Biochemist: The target is the divalent-cation tolerance protein CutA from Sphingomonadaceae: MSSVAIMAHKAANNDVAVIYAVFPTAGEGHDVCRKLLSEGLIACANRFPMVISHFRWEGEIEAKEEHPVLFKTSPAKAEAAMQRIAALHRYKVPAVLRLSSEGALPAYAEWVASETA

The starting minibinder is: GNYSLDEALDVVEEIVEQLEEEIGSGAFSSKDEIKDFAYELVDRLEEEDMELLDWLYDKDKDFVDDLIDKLEEYIESGDEKGAVREVIEEIFN

Co-folded model of the target and the binder:
Amino acid sequence: MSSVAIMAHKAANNDVAVIYAVFPTAGEGHDVCRKLLSEGLIACANRFPMVISHFRWEGEIEAKEEHPVLFKTSPAKAEAAMQRIAALHRYKVPAVLRLSSEGALPAYAEWVASETA
Amino acid sequence: GNYSLDEALDVVEEIVEQLEEEIGSGAFSSKDEIKDFAYELVDRLEEEDMELLDWLYDKDKDFVDDLIDKLEEYIESGDEKGAVREVIEEIFN
């Protein structure tokens, strides 16, 4: 395979975009997952067990229980998905991050693309 | 699968009664407190009867928004159980 063909193949097999967010309650995380799935903005999500978040706020170090979610979507939908998650989130400035990915199993990426077309 | 109205109400109203004992009926003073109640109902329903929760979302993708809106309508009366019952009844209608 030539260098051009290899680069074209990688462009045609886009990665899966992974978005990480945390929610103050499990129910909110659940509802956001349902909405994004129904709107075609994500293909799937993983809701993790509760974590303890440690952070600095107004000069104090605080801890609270939060509920993480990993959202999986196509790169083309990643920005729209992040904006939708933020709009649905009760916090004004929620932690919503896109994580870098070097690639995905091609069949999985194709499935994600088909579910978010 | 299929749920009757009575089956759904039996499960959902039991959870509402649990929440009322913990939080106090008619205690809402803000929309944030209403959201907390609605999201806790979802969390409890997931723990107790995830199949029913899945079914409710299938019938009404805006289920939680409808809960929040109806609870706001009932805020002056403090009748959380009535608000929740009405949302469930509308899903079956």

Structural biologist: All structures here, and all gains, losses and ties in binding, are computed rather than measured.

Biochemist: In the binder, Asp54 forms a salt bridge with target Arg34, while loop residue Asp60 has no steady partner. Is Asp54 to Met with Asp60 to Asn predicted to improve binding, or to be a liability?

Structural biologist: A severe liability. The mutant cannot be placed reliably on the target. Losing the salt bridge is a plausible cause, though the two edits are not separated.

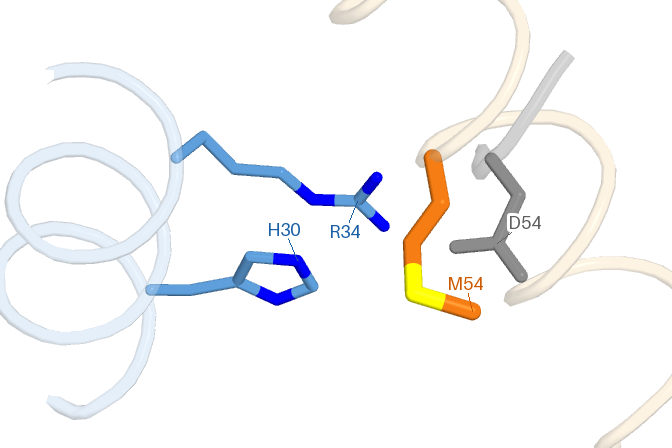
Asp54 to Met is overlaid on the parent pose, with the old side chain gray, the new one orange, and target His30 and Arg34 blue. In every panel, a dashed line is a polar contact in that particular model; the text follows the consensus of the predictions, so the two can differ.

Biochemist: Binder Val42, in helix 2, rests against target Gly27 and His30. I need something at least as good as the parent sequence. Does Val42 to Thr with Asp54 to Tyr clear that bar?

Structural biologist: No, it is predicted to fall far short, with no dependable pose. Threonine adds polarity at a packing site and tyrosine removes the charge facing target Arg34, so either could be responsible.

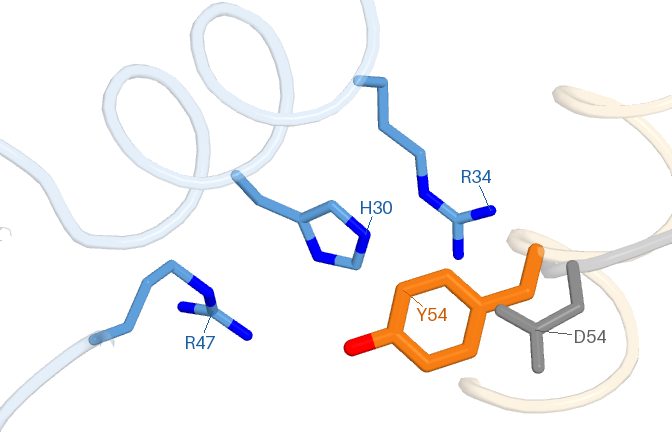
Asp54 to Tyr is overlaid on the parent pose, with target His30, Arg34 and Arg47.

Biochemist: Binder Lys61, in a loop, grazes target Ser38. Should Lys61 to Ile be considered a gain-of-binding mutant?

Structural biologist: Yes, it gains predicted binding and becomes the parent sequence. Ile61 nestles against target Arg34, Lys35 and Ser38. It probably covers the hydrocarbon stems of those basic side chains while removing a positive charge near them.

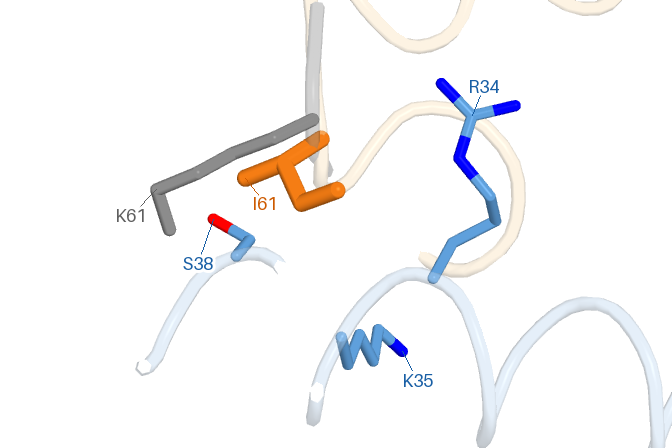
Lys61 to Ile is shown with target Arg34, Lys35 and Ser38.

Biochemist: Binder Asp49, also in a loop, makes no lasting target contact. Good or bad for binding: Asp49 to Asn?

Structural biologist: Neither, by prediction. Asn49 finds no partner either, so this charge seems unimportant. The parent sequence keeps Asp49.

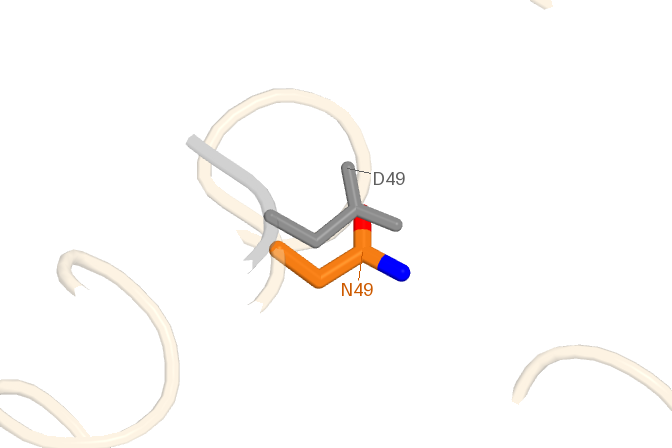
Asp49 to Asn is shown, with no target residue near enough to draw.

Biochemist: Binder Lys35, in helix 2, brushes target Arg90, and binder loop residue Asp62 brushes the target's own Lys35. What is the expected affinity change for Lys35 to Trp with Asp62 to Tyr?

Structural biologist: A decrease. Trp35 lies against target Arg90, Tyr62 grazes target Ser38, and binder Tyr57 gains packing with target His30. However, binder Ile61 loses its packing against target Arg34 and Lys35, as does binder Val64 against target Asp31. One or both bulky rings may shift the binder.

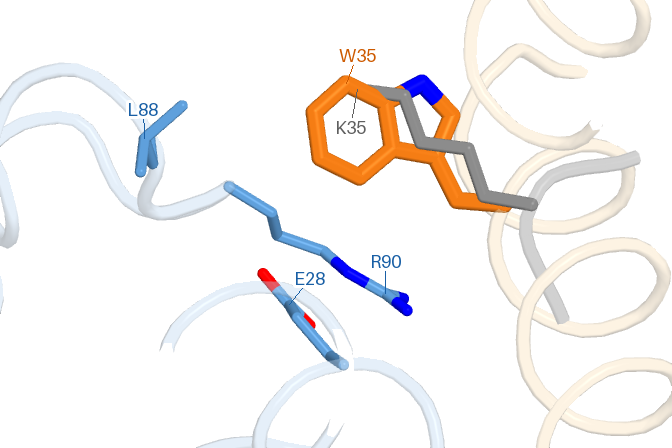
Binder Lys35 to Trp is shown with target Glu28, Leu88 and Arg90.

Biochemist: Binder Val64, in helix 4, sits against target Asp31. Does Val64 to Ala improve binding, or is it a liability?

Structural biologist: It's a large predicted liability. Ala64 loses that contact, binder Val42 slips off target His30, and binder Ile61 slips off target Arg34 and Lys35. New contacts, including a salt bridge from binder Asp62 to target Lys35, don't compensate. Valine's bulk apparently helps seat the surrounding interface.

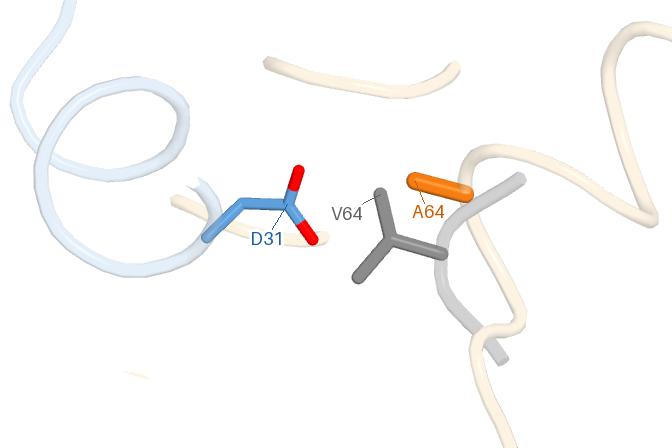
Val64 to Ala is shown with target Asp31.

Biochemist: Binder Lys35 only skims target Arg90, and binder Asp66, in helix 4, has no steady contact. Does Lys35 to Leu with Asp66 to Met at least match the parent sequence?

Structural biologist: Yes, it is predicted to surpass it, and both edits carry forward. Leu35 packs against target Arg90, which also gains a salt bridge and a backbone hydrogen bond with binder Asp32. Met66 has no steady partner. A neutral side chain may let the arginine settle where lysine repelled it, but neither edit is tested alone.

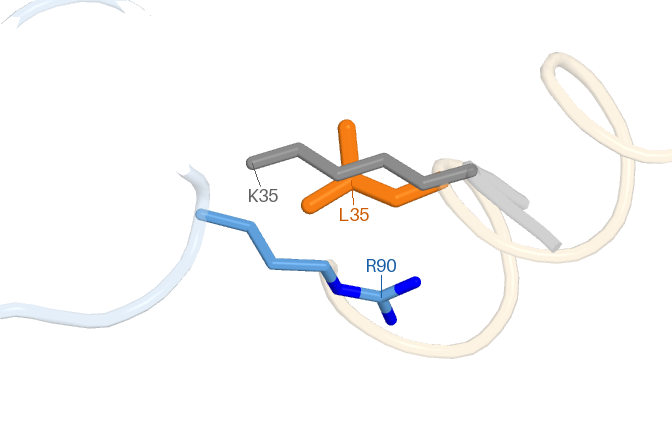
Binder Lys35 to Leu is shown with target Arg90.

Biochemist: Binder Asp69, in helix 4, has no consistent target contact. Does Asp69 to Glu count as a gain of binding?

Structural biologist: No, predicted binding is about the same. Glu69 keeps the charge and still engages nothing steadily. The edit isn't kept.

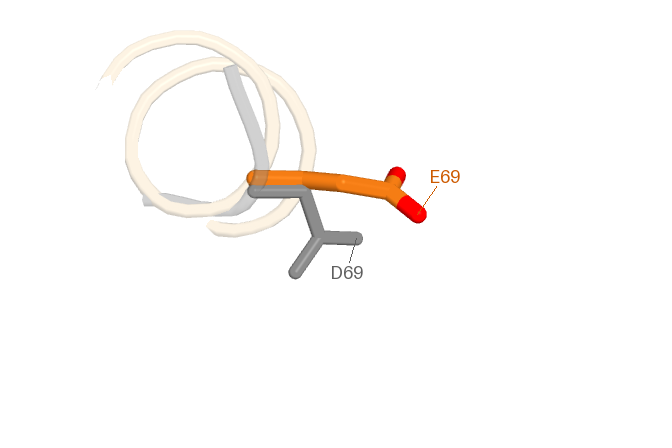
Asp69 to Glu is shown, with no target residue near enough to draw.

Biochemist: Binder Val42 meets target Gly27 and His30, while binder Ile61 covers target Arg34, Lys35 and Ser38. Good or bad: Val42 to His with Ile61 to Lys?

Structural biologist: Very bad, in the prediction. His42 keeps both neighbours, and binder Asp43 gains a hydrogen bond to target Gly27's backbone. But Lys61 only skims target Lys35, Ser38 and Glu39, and binder Asp32 releases target Arg90. Undoing the earlier gain at 61 probably contributes.

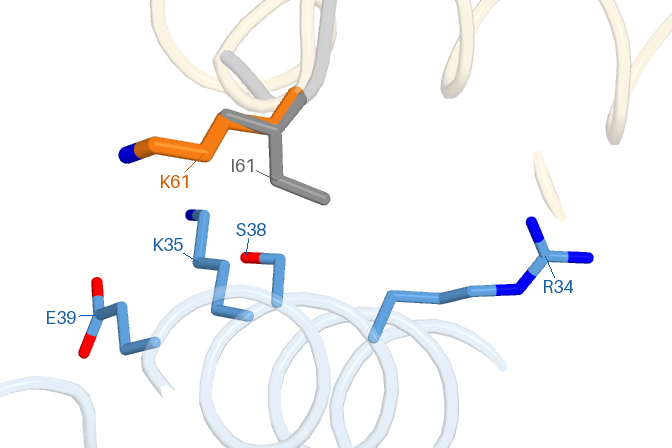
Ile61 to Lys is shown with target Arg34, Lys35, Ser38 and Glu39.

Biochemist: Binder Leu35 leans on target Arg90, and binder Leu53, in helix 3, on target His30. What affinity change is expected for Leu35 to Phe with Leu53 to Gly?

Structural biologist: A large decrease. Phe35 still contacts target Arg90, but binder Asp32 loses its bonds there, and Gly53 has no steady contact. Glycine may leave a gap and loosen the helix, while the ring may disturb the arginine.

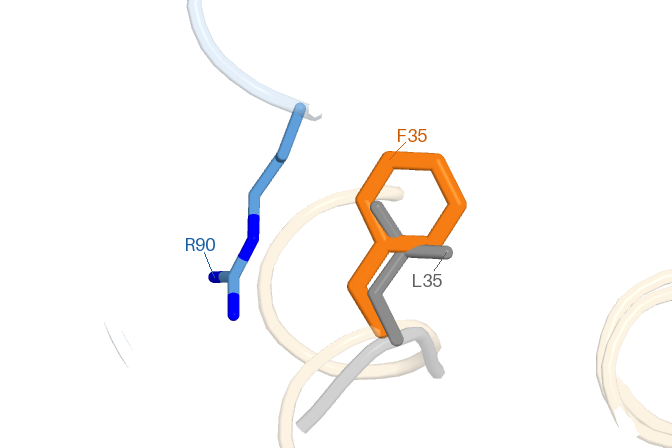
Leu35 to Phe is shown with target Arg90.

Biochemist: Back at binder Val42, against target Gly27 and His30, is Val42 to Ile an improvement or a liability?

Structural biologist: A major predicted liability, leaving no trustworthy pose. Isoleucine adds just one carbon, which suggests a very tight fit where the target's glycine lets the binder approach its backbone.

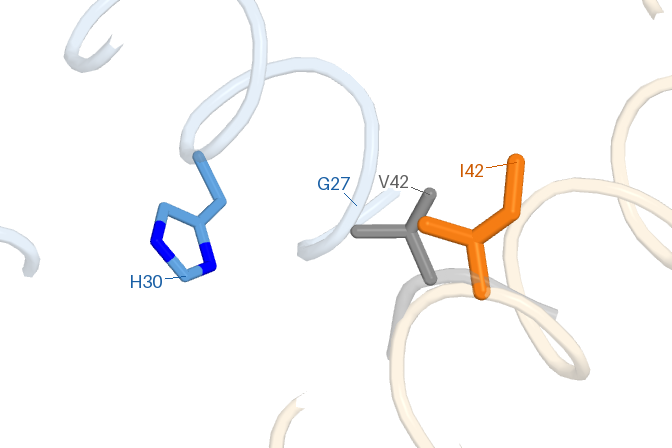
Val42 to Ile is shown with target Gly27 and His30.

Biochemist: Binder Glu46, in helix 2, packs against and hydrogen-bonds to target His30, and forms a salt bridge with target Arg47. Is Glu46 to Ala at least as good as the parent sequence?

Structural biologist: No, its predicted binding falls short. Ala46 hardly reaches target His30, and binder Asp32 loses its backbone hydrogen bond with target Arg90. Binder Met50, Tyr57 and Asp58 gain contacts with target His30, Asp31 and Arg34 respectively, perhaps cushioning the loss of glutamate's polar bonds.

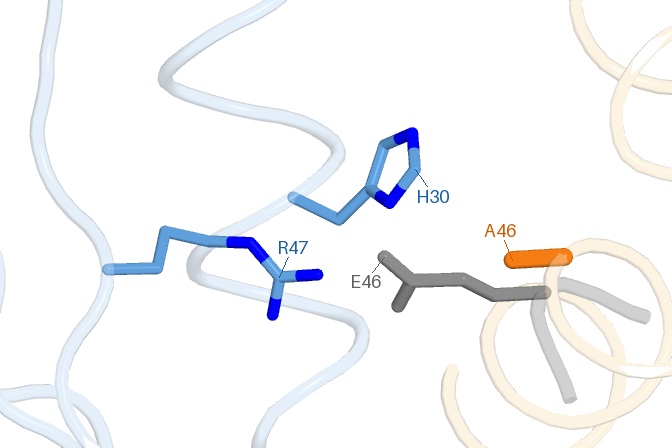
Glu46 to Ala is shown with target His30 and Arg47.

Biochemist: Binder Asp36, in helix 2, forms a salt bridge with target Arg90, and binder Leu53 touches target His30. Is Asp36 to Asn with Leu53 to Met a gain-of-binding mutant?

Structural biologist: No, modelled binding drops sharply. Met53 still packs against target His30, but Asn36 offers target Arg90 only a hydrogen bond, and binder Asp32 lets go of it. Lost charge pairing is a likely cause, though methionine may contribute.

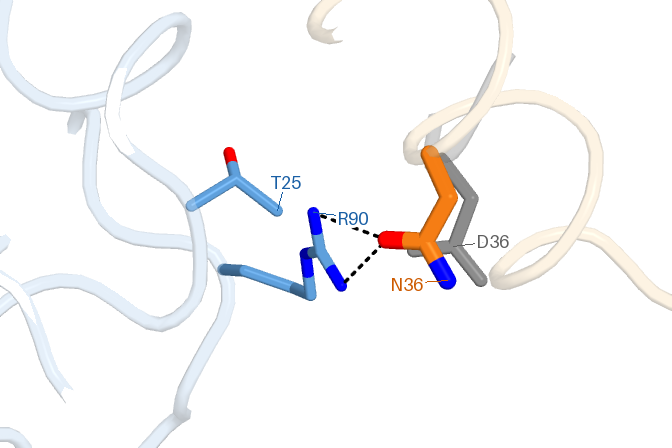
Asp36 to Asn is shown with target Thr25 and Arg90.

Biochemist: Binder Ile61 lies across target Arg34, Lys35 and Ser38. Good or bad: Ile61 to Asp?

Structural biologist: Bad, as modelled. Asp61 hydrogen-bonds to target Ser38 and binder Asp58 pairs with target Arg34, but the isoleucine's packing disappears, along with binder Asp32's bonds to target Arg90. Since isoleucine beats both lysine and aspartate, this spot seems to prefer nonpolar packing to either charge.

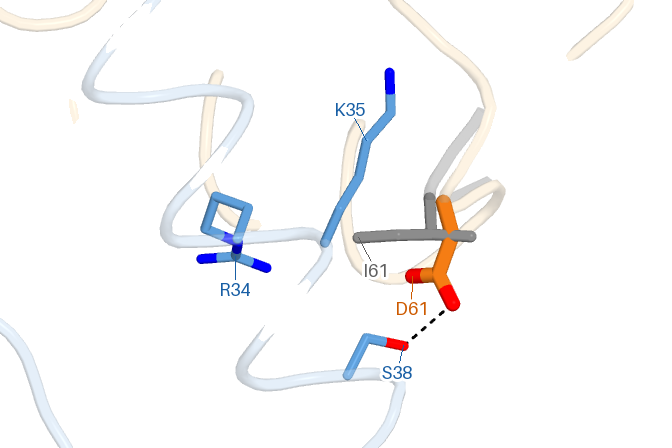
Ile61 to Asp is shown with target Arg34, Lys35 and Ser38.

Biochemist: Binder Glu46 engages target His30 and Arg47. Binder Tyr57, in helix 3, lies against target His30 and Arg34 and hydrogen-bonds to target Asp31. What is the expected affinity change for Glu46 to Lys with Tyr57 to Thr?

Structural biologist: A steep decrease, with no reliable placement. Lysine probably repels target Arg47, and threonine is likely too short to replace the ring. Their effects can't be separated.

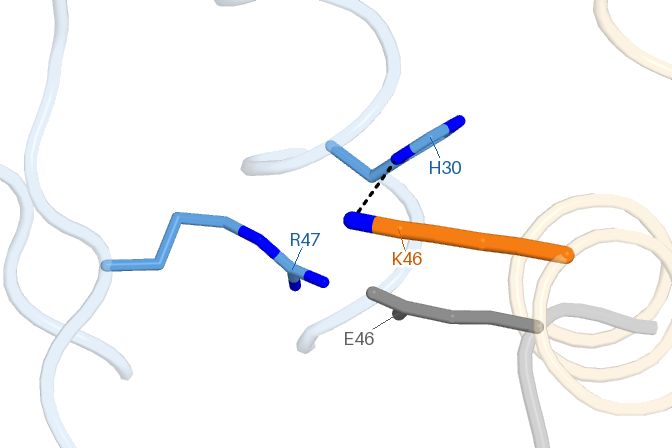
Glu46 to Lys is shown with target His30 and Arg47.

Biochemist: Take that same Glu46, and binder Val64 against target Asp31. Does Glu46 to Gln with Val64 to His help binding, or is it a liability?

Structural biologist: It's a serious predicted liability, and no convincing complex emerges. Glutamine gives up the charge facing target Arg47. Alanine there costs less than this pair does, so crowding by His64 may add to the damage.

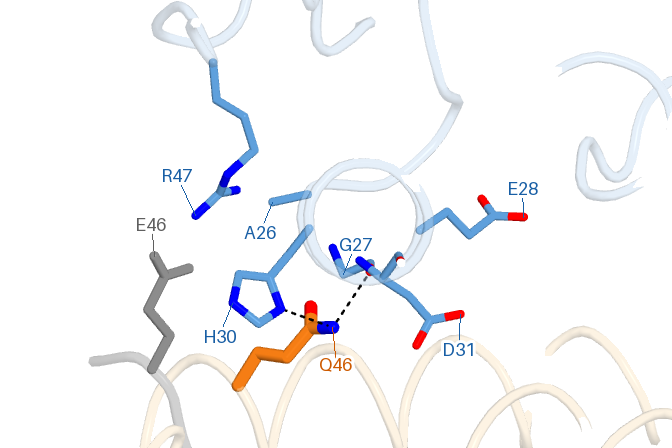
Glu46 to Gln is shown with nearby target residues, including Gly27, His30, Asp31 and Arg47.

Biochemist: Which design comes out best overall?

Structural biologist: The one carrying Lys35 to Leu, Lys61 to Ile and Asp66 to Met, predicted to bind far better than the start, with a confidently modelled interface: GNYSLDEALDVVEEIVEQLEEEIGSGAFSSKDEILDFAYELVDRLEEEDMELLDWLYDKDIDFVDMLIDKLEEYIESGDEKGAVREVIEEIFN

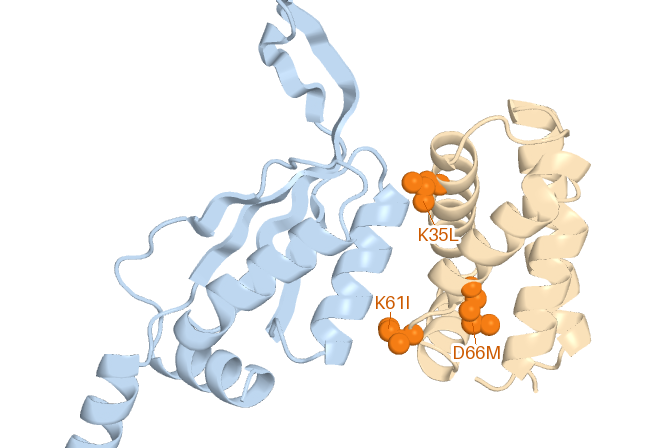
The final complex shows the target in pale blue and the binder in pale orange, with side chains that differ from the start as orange spheres.

Biochemist: What does this target want from a binder?

Structural biologist: The predictions favor close packing along the target helix from Gly27 to Ser38. On the binder, that means valine at 42 and 64, leucine at 53, the ring and hydroxyl of Tyr57, and nonpolar isoleucine at 61.

Around that patch, they favor binder acids facing target bases: Glu46 with Arg47, Asp54 with Arg34, and Asp32 and Asp36 with Arg90, beside binder Leu35. Binder Tyr39 also packs against target Gly27, Glu28 and Asp31, and binder Asp65 pairs with target Lys35 despite sitting near target Asp31. Binder positions 32, 39 and 65 are never edited, and the evidence at 35, 36, 53, 54 and 57 comes only from paired edits.

The predictions argue against enlarging binder Val42, shrinking Val64, putting a charge at 61, or removing the acids that meet the target's arginines.